# Refining a nanobody against a DUF4174 protein

The target was a DUF4174 domain-containing protein from Cytophagales.

Target sequence: MEIPAPPLLDQYQWKNRLLLLYAPDEEDESYRNQSRELQKQERGLQQRDLLTFHIFGDKIVLPDGKILGQTDARDLRQHYVIPPKETAILLIGKDGGEKLRSRDLLTTERLFQTIDAMPMRRQEMREQE

Starting nanobody: QVQLVESGGGLVQTGDSLRLSCAASGRPLSNYFLGWFRQAPGKERELVAAIGRSGEETYYADFAKGRFTISRDNAKNMLYLRMSSLKPEDTAVYYCAALFLYLDIYYAENYSYWGQGTQVTVSS

Backbone model:
């Protein structure tokens, strides 16, 4: 049984897939490389309703740019069991469940293949055709 | 692809105010974090101000705090920079730029789309 998403993420359930980008700070090279790769796939991210959250030791940057403080960042890290100094990438499905977790760079190709294989995503593609 | 066009630059005197505009076409600006950068002769391009997608979160370089105001109007697909109390050291080409996903907004290299720039010259 998957653990439900924390309250902060409830508003996105059944609307968006979430990519949680964890890093110790904004200077982390793995985080920066991952984010740069995602920048290149603007349309692909939008087509899959994928939003990014940027979670650092001292703050969260929400998809629209709003910033939440250290308490929210700590709570979100504790919920998903991510230490504050660890760089990690988590994919949360529209059902609010964790679908993938990686400490290494996740290529956008692998990310999209993972999403496109999910039953809900396959149904979305059929309904839009 | 986004096309960005700055306007509103010109020659002004120390102490004057000036409003820069950036018009976008191709895609809605609401999809992007936006920034104003400037480049003086012989210097590197530097952030002046940046703004989040909704217009609520703003970021300013130290030299801009208290004098410059960034804003956006997503319905009109426009970005603005109101500059007041202008000084000769504000003389530069000013660029608008767009960034799809959050990254360190202070680094020009992170921005994907750029305008051609508009010259601001402040005489003493």
């Amino acid at each position: 049984m998957e653990i439900p998403a924390p309250p902060l993420l409830d508003q996105y359930q059944w609307k968006n897939r979430l990519l949680l980008l964890y890093a110790p700070d904004e200077e982390d090279e793995s985080y920066r490389n991952q984010s740069r790769e995602l920048q290149k796939q603007e349309r692909g991210l939008q087509q899959r309703d994928l939003l990014t959250f940027h979670i650092f030791g001292d703050k969260i940057v929400l998809p629209d740019g709003k910033i939440l403080g250290q308490t929210d960042a700590r709570d979100l890290r504790q919920h998903y069991v991510i230490p504050p100094k660890e760089t990690a990438i988590l994919l949360i499905g529209k059902d609010g469940g964790e679908k993938l977790r990686s400490r290494d760079l996740l290529t956008t190709e692998r990310l999209f293949q993972t999403i496109d294989a999910m039953p809900m995503r396959r149904q979305e593609m059929r309904e839009q055709e | 692809q986004v096309q960005l066009v700055e306007s509103g630059g010109g020659l002004v005197q120390t102490g004057d105010s000036l409003r820069l505009s950036c018009a976008a076409s191709g895609r809605p600006l609401s999809n992007y974090f936006l920034g104003w950068f400037r480049q003086a002769p012989g210097k590197e391009r530097e952030l002046v101000a940046a703004i989040g997608r909704s217009g609520e979160e703003t970021y300013y370089a130290d030299f801009a705090k208290g004098r410059f105001t960034i804003s956006r109007d997503n319905a009109k697909n426009m970005l603005y920079l109101r500059m007041s109390s202008l000084k000769p050291e504000d003389t530069a080409v000013y660029y608008c730029a767009a960034l799809f996903l959050y990254l360190d907004i202070y680094y020009a290299e992170n921005y994907s789309y750029w305008g051609q720039g508009t010259q601001v010259t402040v005489s003493s």

All structures and binding effects here are computed, not measured, and may be mistaken. Numbering is sequential along each chain.

The nanobody's CDR3 laid F100, L101 and L103 along a helical stretch of the target, from Y31 to Q46, while binder Y102 reached the neighboring strands. Binder R27, Y32 and Y113 converged on target E42, and CDR2 rested against target P63 to I67.

## Design 1: Y102->I + Y107->L

Binder Y102 hydrogen-bonded to target E26 and lay against H54, F56 and V61, while binder Y107 grazed target R32. The pair was computed to be strongly unfavorable, with no reliable binding geometry. Isoleucine lacks tyrosine's ring and hydroxyl, which probably mattered most at the well-connected position 102.

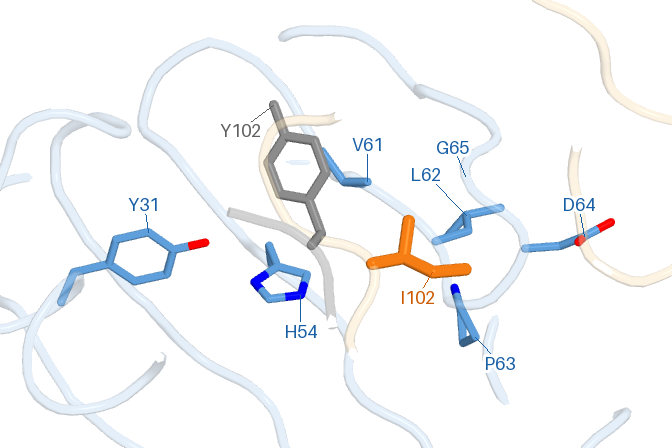
Y102->I near target Y31, H54 and V61, with the old side chain gray, the new one orange and target residues blue. In every panel, a dashed line is a polar contact in that particular model; the text goes by what most predictions agree on, which may be fewer bonds.

## Design 2: N31->L + L101->V

Binder N31 scarcely reached target Q46, and binder L101 nestled among target L38, Q39, L45 and T52. These swaps were computed to be favorable, making this the best design so far.

Target Q46 gained packing from L31 and a hydrogen bond from binder R27, but lost touch with binder F100. V101 sat against target S35, L38 and Q39, keeping its backbone hydrogen bond to Q39. Closer CDR1 contact or valine's compact shape may have helped.

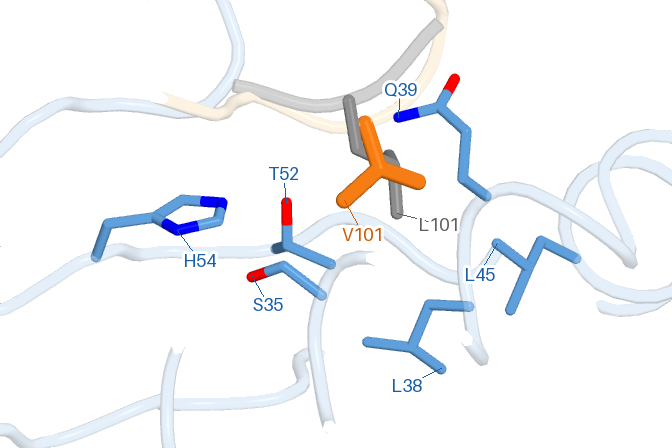
L101->V among target S35, L38, Q39 and L45.

## Design 3: R53->K + Y107->R

Binder R53 hydrogen-bonded to the backbone of target P63 and D64, while binder Y107 now brushed target E27. The result was computed to be favorable, and both swaps were carried forward.

K53 kept only the D64 contacts. R107 formed a salt bridge with target E27, a possible source of the gain despite the positive target R32 nearby. The backbone of binder Y102 also picked up a hydrogen bond to target S35.

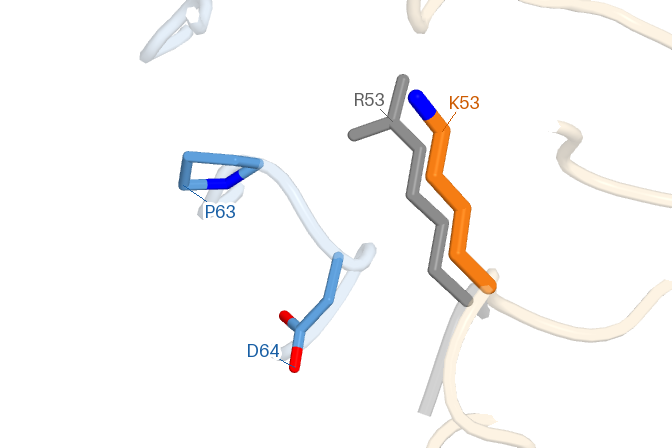
R53->K beside target P63 and D64.

## Design 4: L103->R + D104->G

Binder L103 leaned on target Y31, R32 and S35, and binder D104 sat near the like-charged target E26 and E27. Against the best design so far, the change was computed to be unfavorable.

R103 lay on target S35 and R36, and G104 skimmed target E26. Lost packing on Y31 and repulsion from R36 plausibly outweighed any relief from removing the acid.

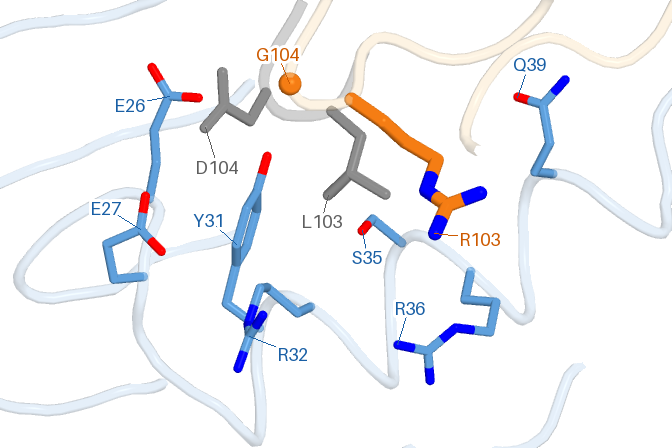
L103->R + D104->G near target E26, Y31, S35 and R36.

## Design 5: Y102->M + S112->A

Binder Y102 engaged target E26, H54 and V61, whereas binder S112 hardly met target Q39. This combination was computed to be highly unfavorable and could not be placed with confidence. Flexible methionine probably could not replace a rigid ring bearing a hydrogen-bond donor.

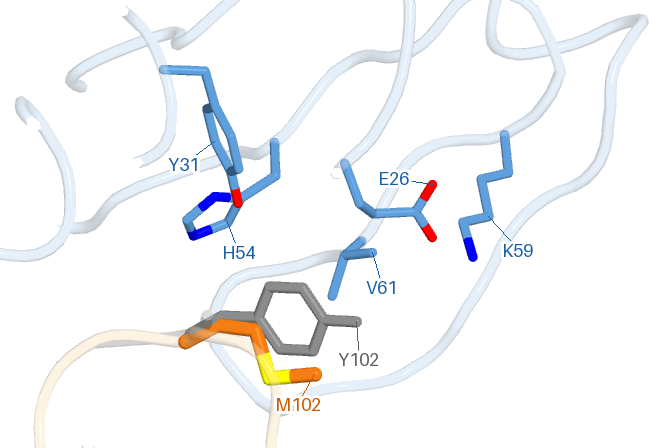
Y102->M beside target E26, H54 and V61.

## Design 6: G52->N + L103->R

Binder G52 lightly touched target D64, and binder L103 covered target Y31, R32 and S35. Together the swaps were computed to be strongly unfavorable. No dependable complex emerged, though arginine beside target R32 and R36 was a plausible liability.

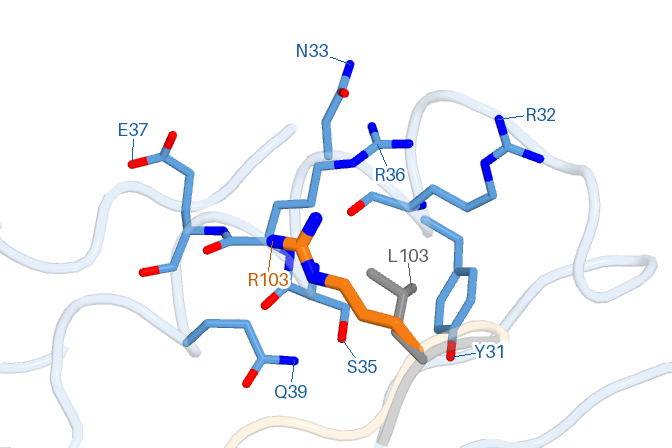
L103->R, overlaid on the earlier design's pose, near target Y31, R32 and R36.

## Design 7: L99->V + L103->R

Binder L99 just reached target Q39, while binder L103 rested on the same helix. The computed effect was very unfavorable, and the binding geometry was uncertain. Arginine at 103 had now fared poorly with different partners, suggesting a charge mismatch without isolating it.

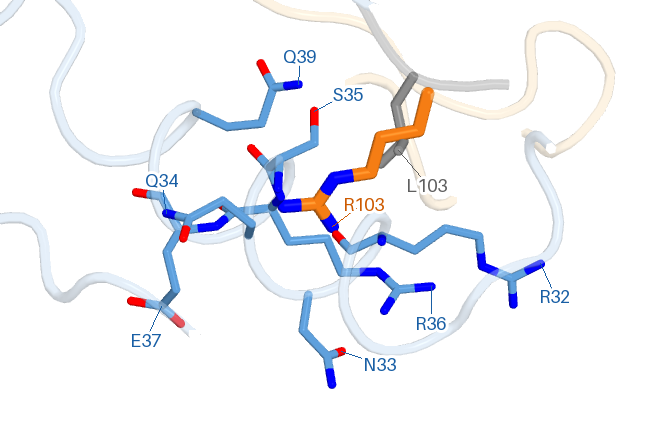
L103->R, superimposed on the earlier design's pose, beside target R32, S35 and R36.

## Design 8: F100->Q + Y113->R

Binder F100 pressed against target E42 and L45, and binder Y113 hydrogen-bonded to E42. Replacing both rings was computed to be strongly unfavorable.

Target E42 gained a salt bridge from R113 and a hydrogen bond from binder S112, but Q100 lacked the L45 contact. The new polar bonds apparently could not repay the lost aromatic packing.

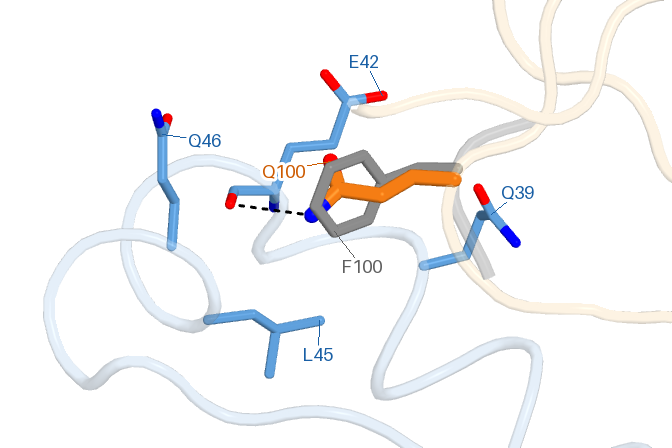
F100->Q near target Q39, E42 and L45.

## Design 9: Y59->I + V101->N

Binder Y59 touched target I67 and bonded to the G65 backbone, while binder V101 fitted against target L38 and Q39. The pair was computed to be unfavorable.

I59 made no lasting contact, N101 retained only its backbone bond to Q39, and binder Y102 lost its bond to target S35. Reduced packing at either swapped site could explain the decline.

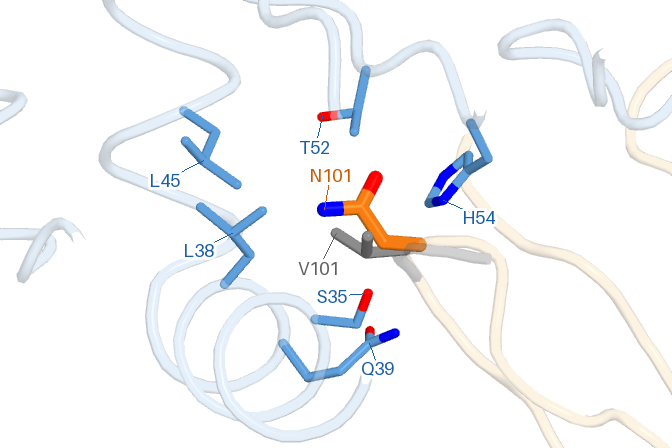
V101->N among target S35, L38 and Q39.

## Design 10: D104->N + R107->T

Binder D104 lay near target E26 and E27, and binder R107 paired with E27. The swaps were computed to be roughly neutral and were not kept.

N104 hydrogen-bonded to E27, T107 had no persistent contact, and binder L103 slipped off target Y31. Relieved repulsion may have balanced the lost contacts.

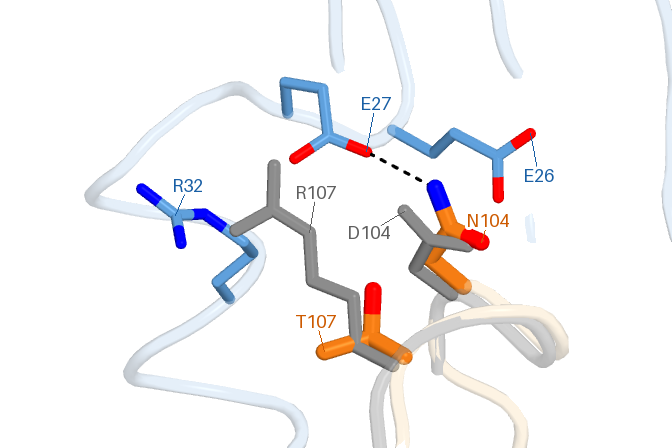
D104->N + R107->T near target E26, E27 and R32.

## Design 11: K53->Y + Y102->L

Binder K53 held target D64, and binder Y102 spanned target E26, H54 and V61. The outcome was computed to be highly unfavorable, without a trustworthy pose. Leucine likely missed tyrosine's flat shape and hydroxyl, although the bulky ring at 53 may have contributed.

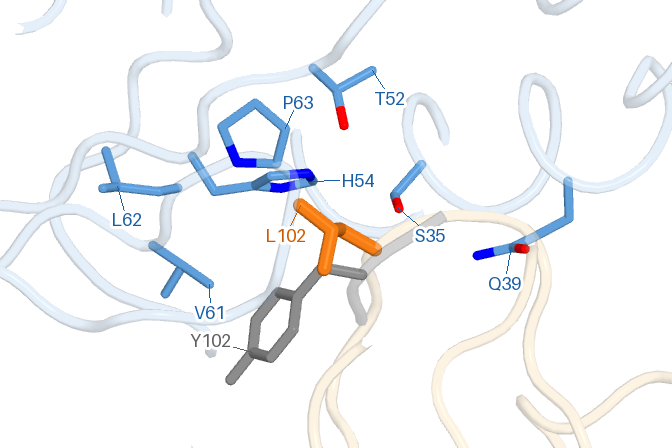
Y102->L, laid over the earlier design's pose, near target S35, H54 and V61.

## Design 12: G52->N + S54->T

Binder G52 and S54 both made only glancing contact with target D64. This design was computed to be favorable and became the best design so far.

N52 met target G65 and hydrogen-bonded to its backbone, while T54 settled against D64. Binder E57 traded contact with G65 for a bond to the backbone of target I67. Slightly larger polar side chains seemed to fill out this edge, which cast further suspicion on R103 in design 6.

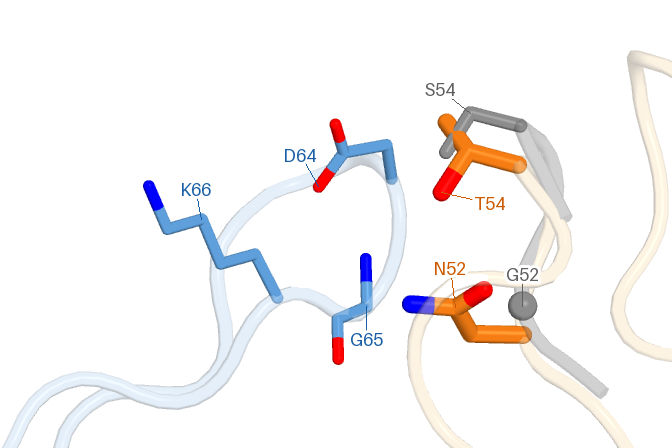
G52->N + S54->T beside target D64, G65 and K66.

## Design 13: Y32->K + K53->H

Binder Y32 lay against target E42 and hydrogen-bonded to it, and binder K53 shared a backbone bond with target D64. The swaps were computed to be strongly unfavorable. With no credible complex, the cause stayed unclear, though losing the ring at 32 or the charge at 53 could have mattered.

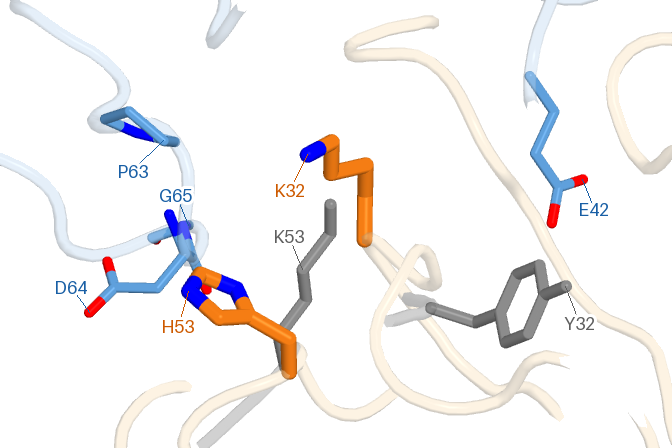
Y32->K + K53->H, overlaid on the earlier design's pose, near target E42 and D64.

## Design 14: D104->G + N110->D

Binder D104 was close to target E27, and binder N110 brushed target R36 and Q39. Little change was computed, so neither swap was retained.

G104 grazed target E26, D110 formed a salt bridge with target R32, and binder Y102 added contacts with target Y31 and F56. The contacts did not explain why no benefit followed.

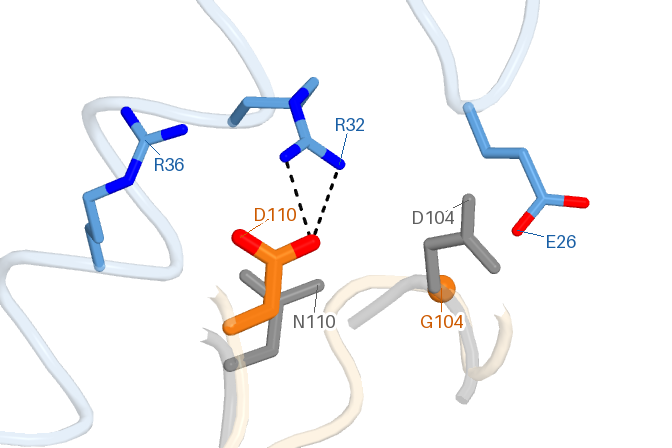
D104->G + N110->D near target E26, R32 and R36.

## Design 15: L99->V + L103->K

Binder L99 skimmed target Q39, and binder L103 rested on target Y31 and R32. The computed result was very unfavorable, leaving no convincing pose. Lysine, like arginine, probably suited this basic patch poorly, but V99 could have shared the blame.

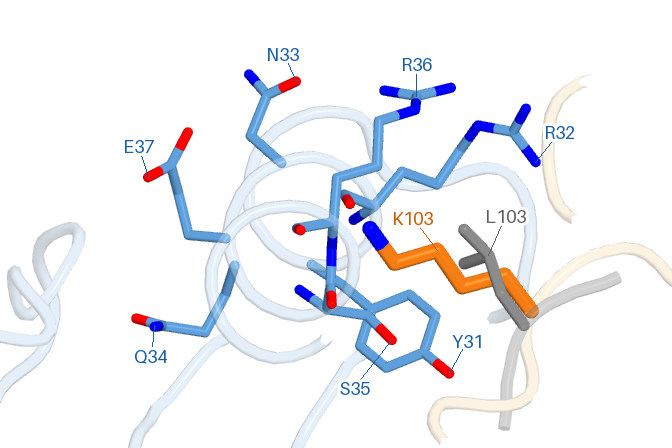
L103->K, superimposed on the earlier design's pose, beside target Y31, R32 and R36.

## Design 16: Y102->R + L103->V

Binder Y102 contacted target E26, H54 and V61, with binder L103 on target Y31 and R32. Changing both was computed to be strongly unfavorable.

R102 made a salt bridge with E26 but lost H54, and V103 shifted to target S35 and R36. As in design 8, charge pairing seemed a poor substitute for packing.

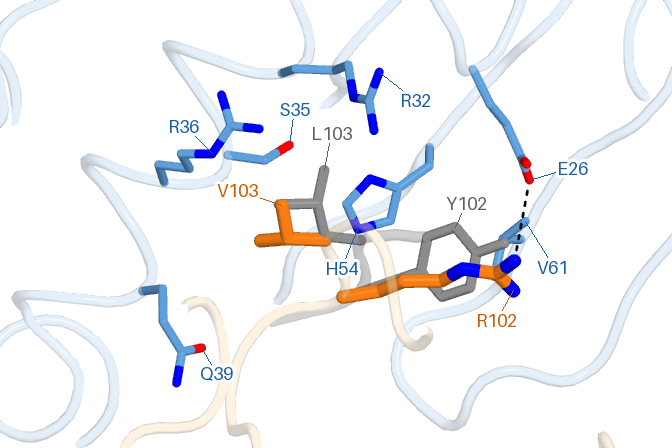
Y102->R + L103->V among target E26, S35, R36, H54 and V61.

## Design 17: E56->S + R107->Y

Binder E56 faintly touched target K66. Binder R107, by now without its salt bridge, sat near target R32 and R36. The pair was computed to be about neutral and was set aside. S56 remained marginal and Y107 found no stable partner, suggesting that neither position contributed much.

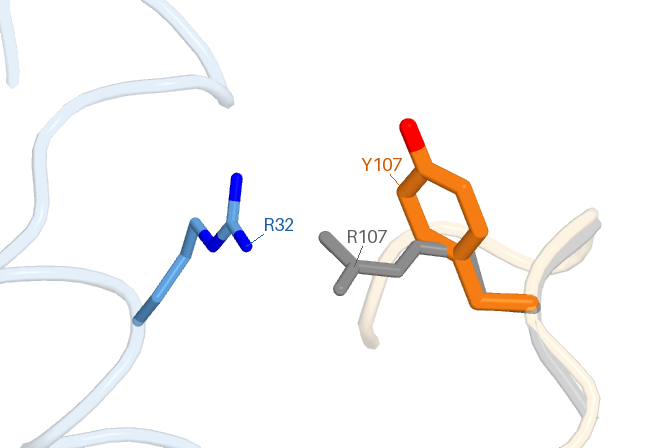
R107->Y beside target R32.

## The final design

Design 12 was the best overall, carrying N31->L + G52->N + R53->K + S54->T + L101->V + Y107->R. It was computed to be far more favorable than the start, with a confidently modelled interface.

Final sequence: QVQLVESGGGLVQTGDSLRLSCAASGRPLSLYFLGWFRQAPGKERELVAAINKTGEETYYADFAKGRFTISRDNAKNMLYLRMSSLKPEDTAVYYCAALFVYLDIYRAENYSYWGQGTQVTVSS

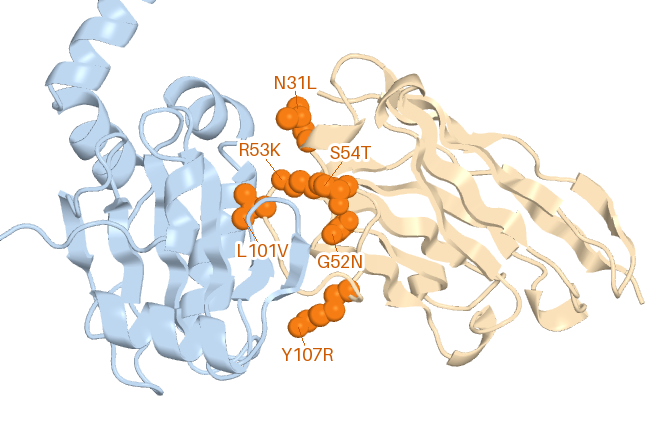
The final complex, with the target pale blue, the binder pale orange and side chains that differ from the start as orange spheres.

## What this target wants

The predictions favored a hydrophobic CDR3 core: aromatic F100 against target L45, a compact aliphatic residue at binder 101 against target L38, Y102 linking target E26, H54 and V61, and L103 on target Y31. Around target E42, they favored keeping binder Y32 and Y113, alongside the R27 salt bridge.

Predicted gains came in pairs: binder L31 with V101, K53 with R107, and the small polar N52 with T54 beside target D64 and G65. Binder positions 56, 104, 107 and 110 appeared tolerant.

The predictions argued against replacing binder Y102, putting a positive charge at 103, or giving up established packing for a new salt bridge.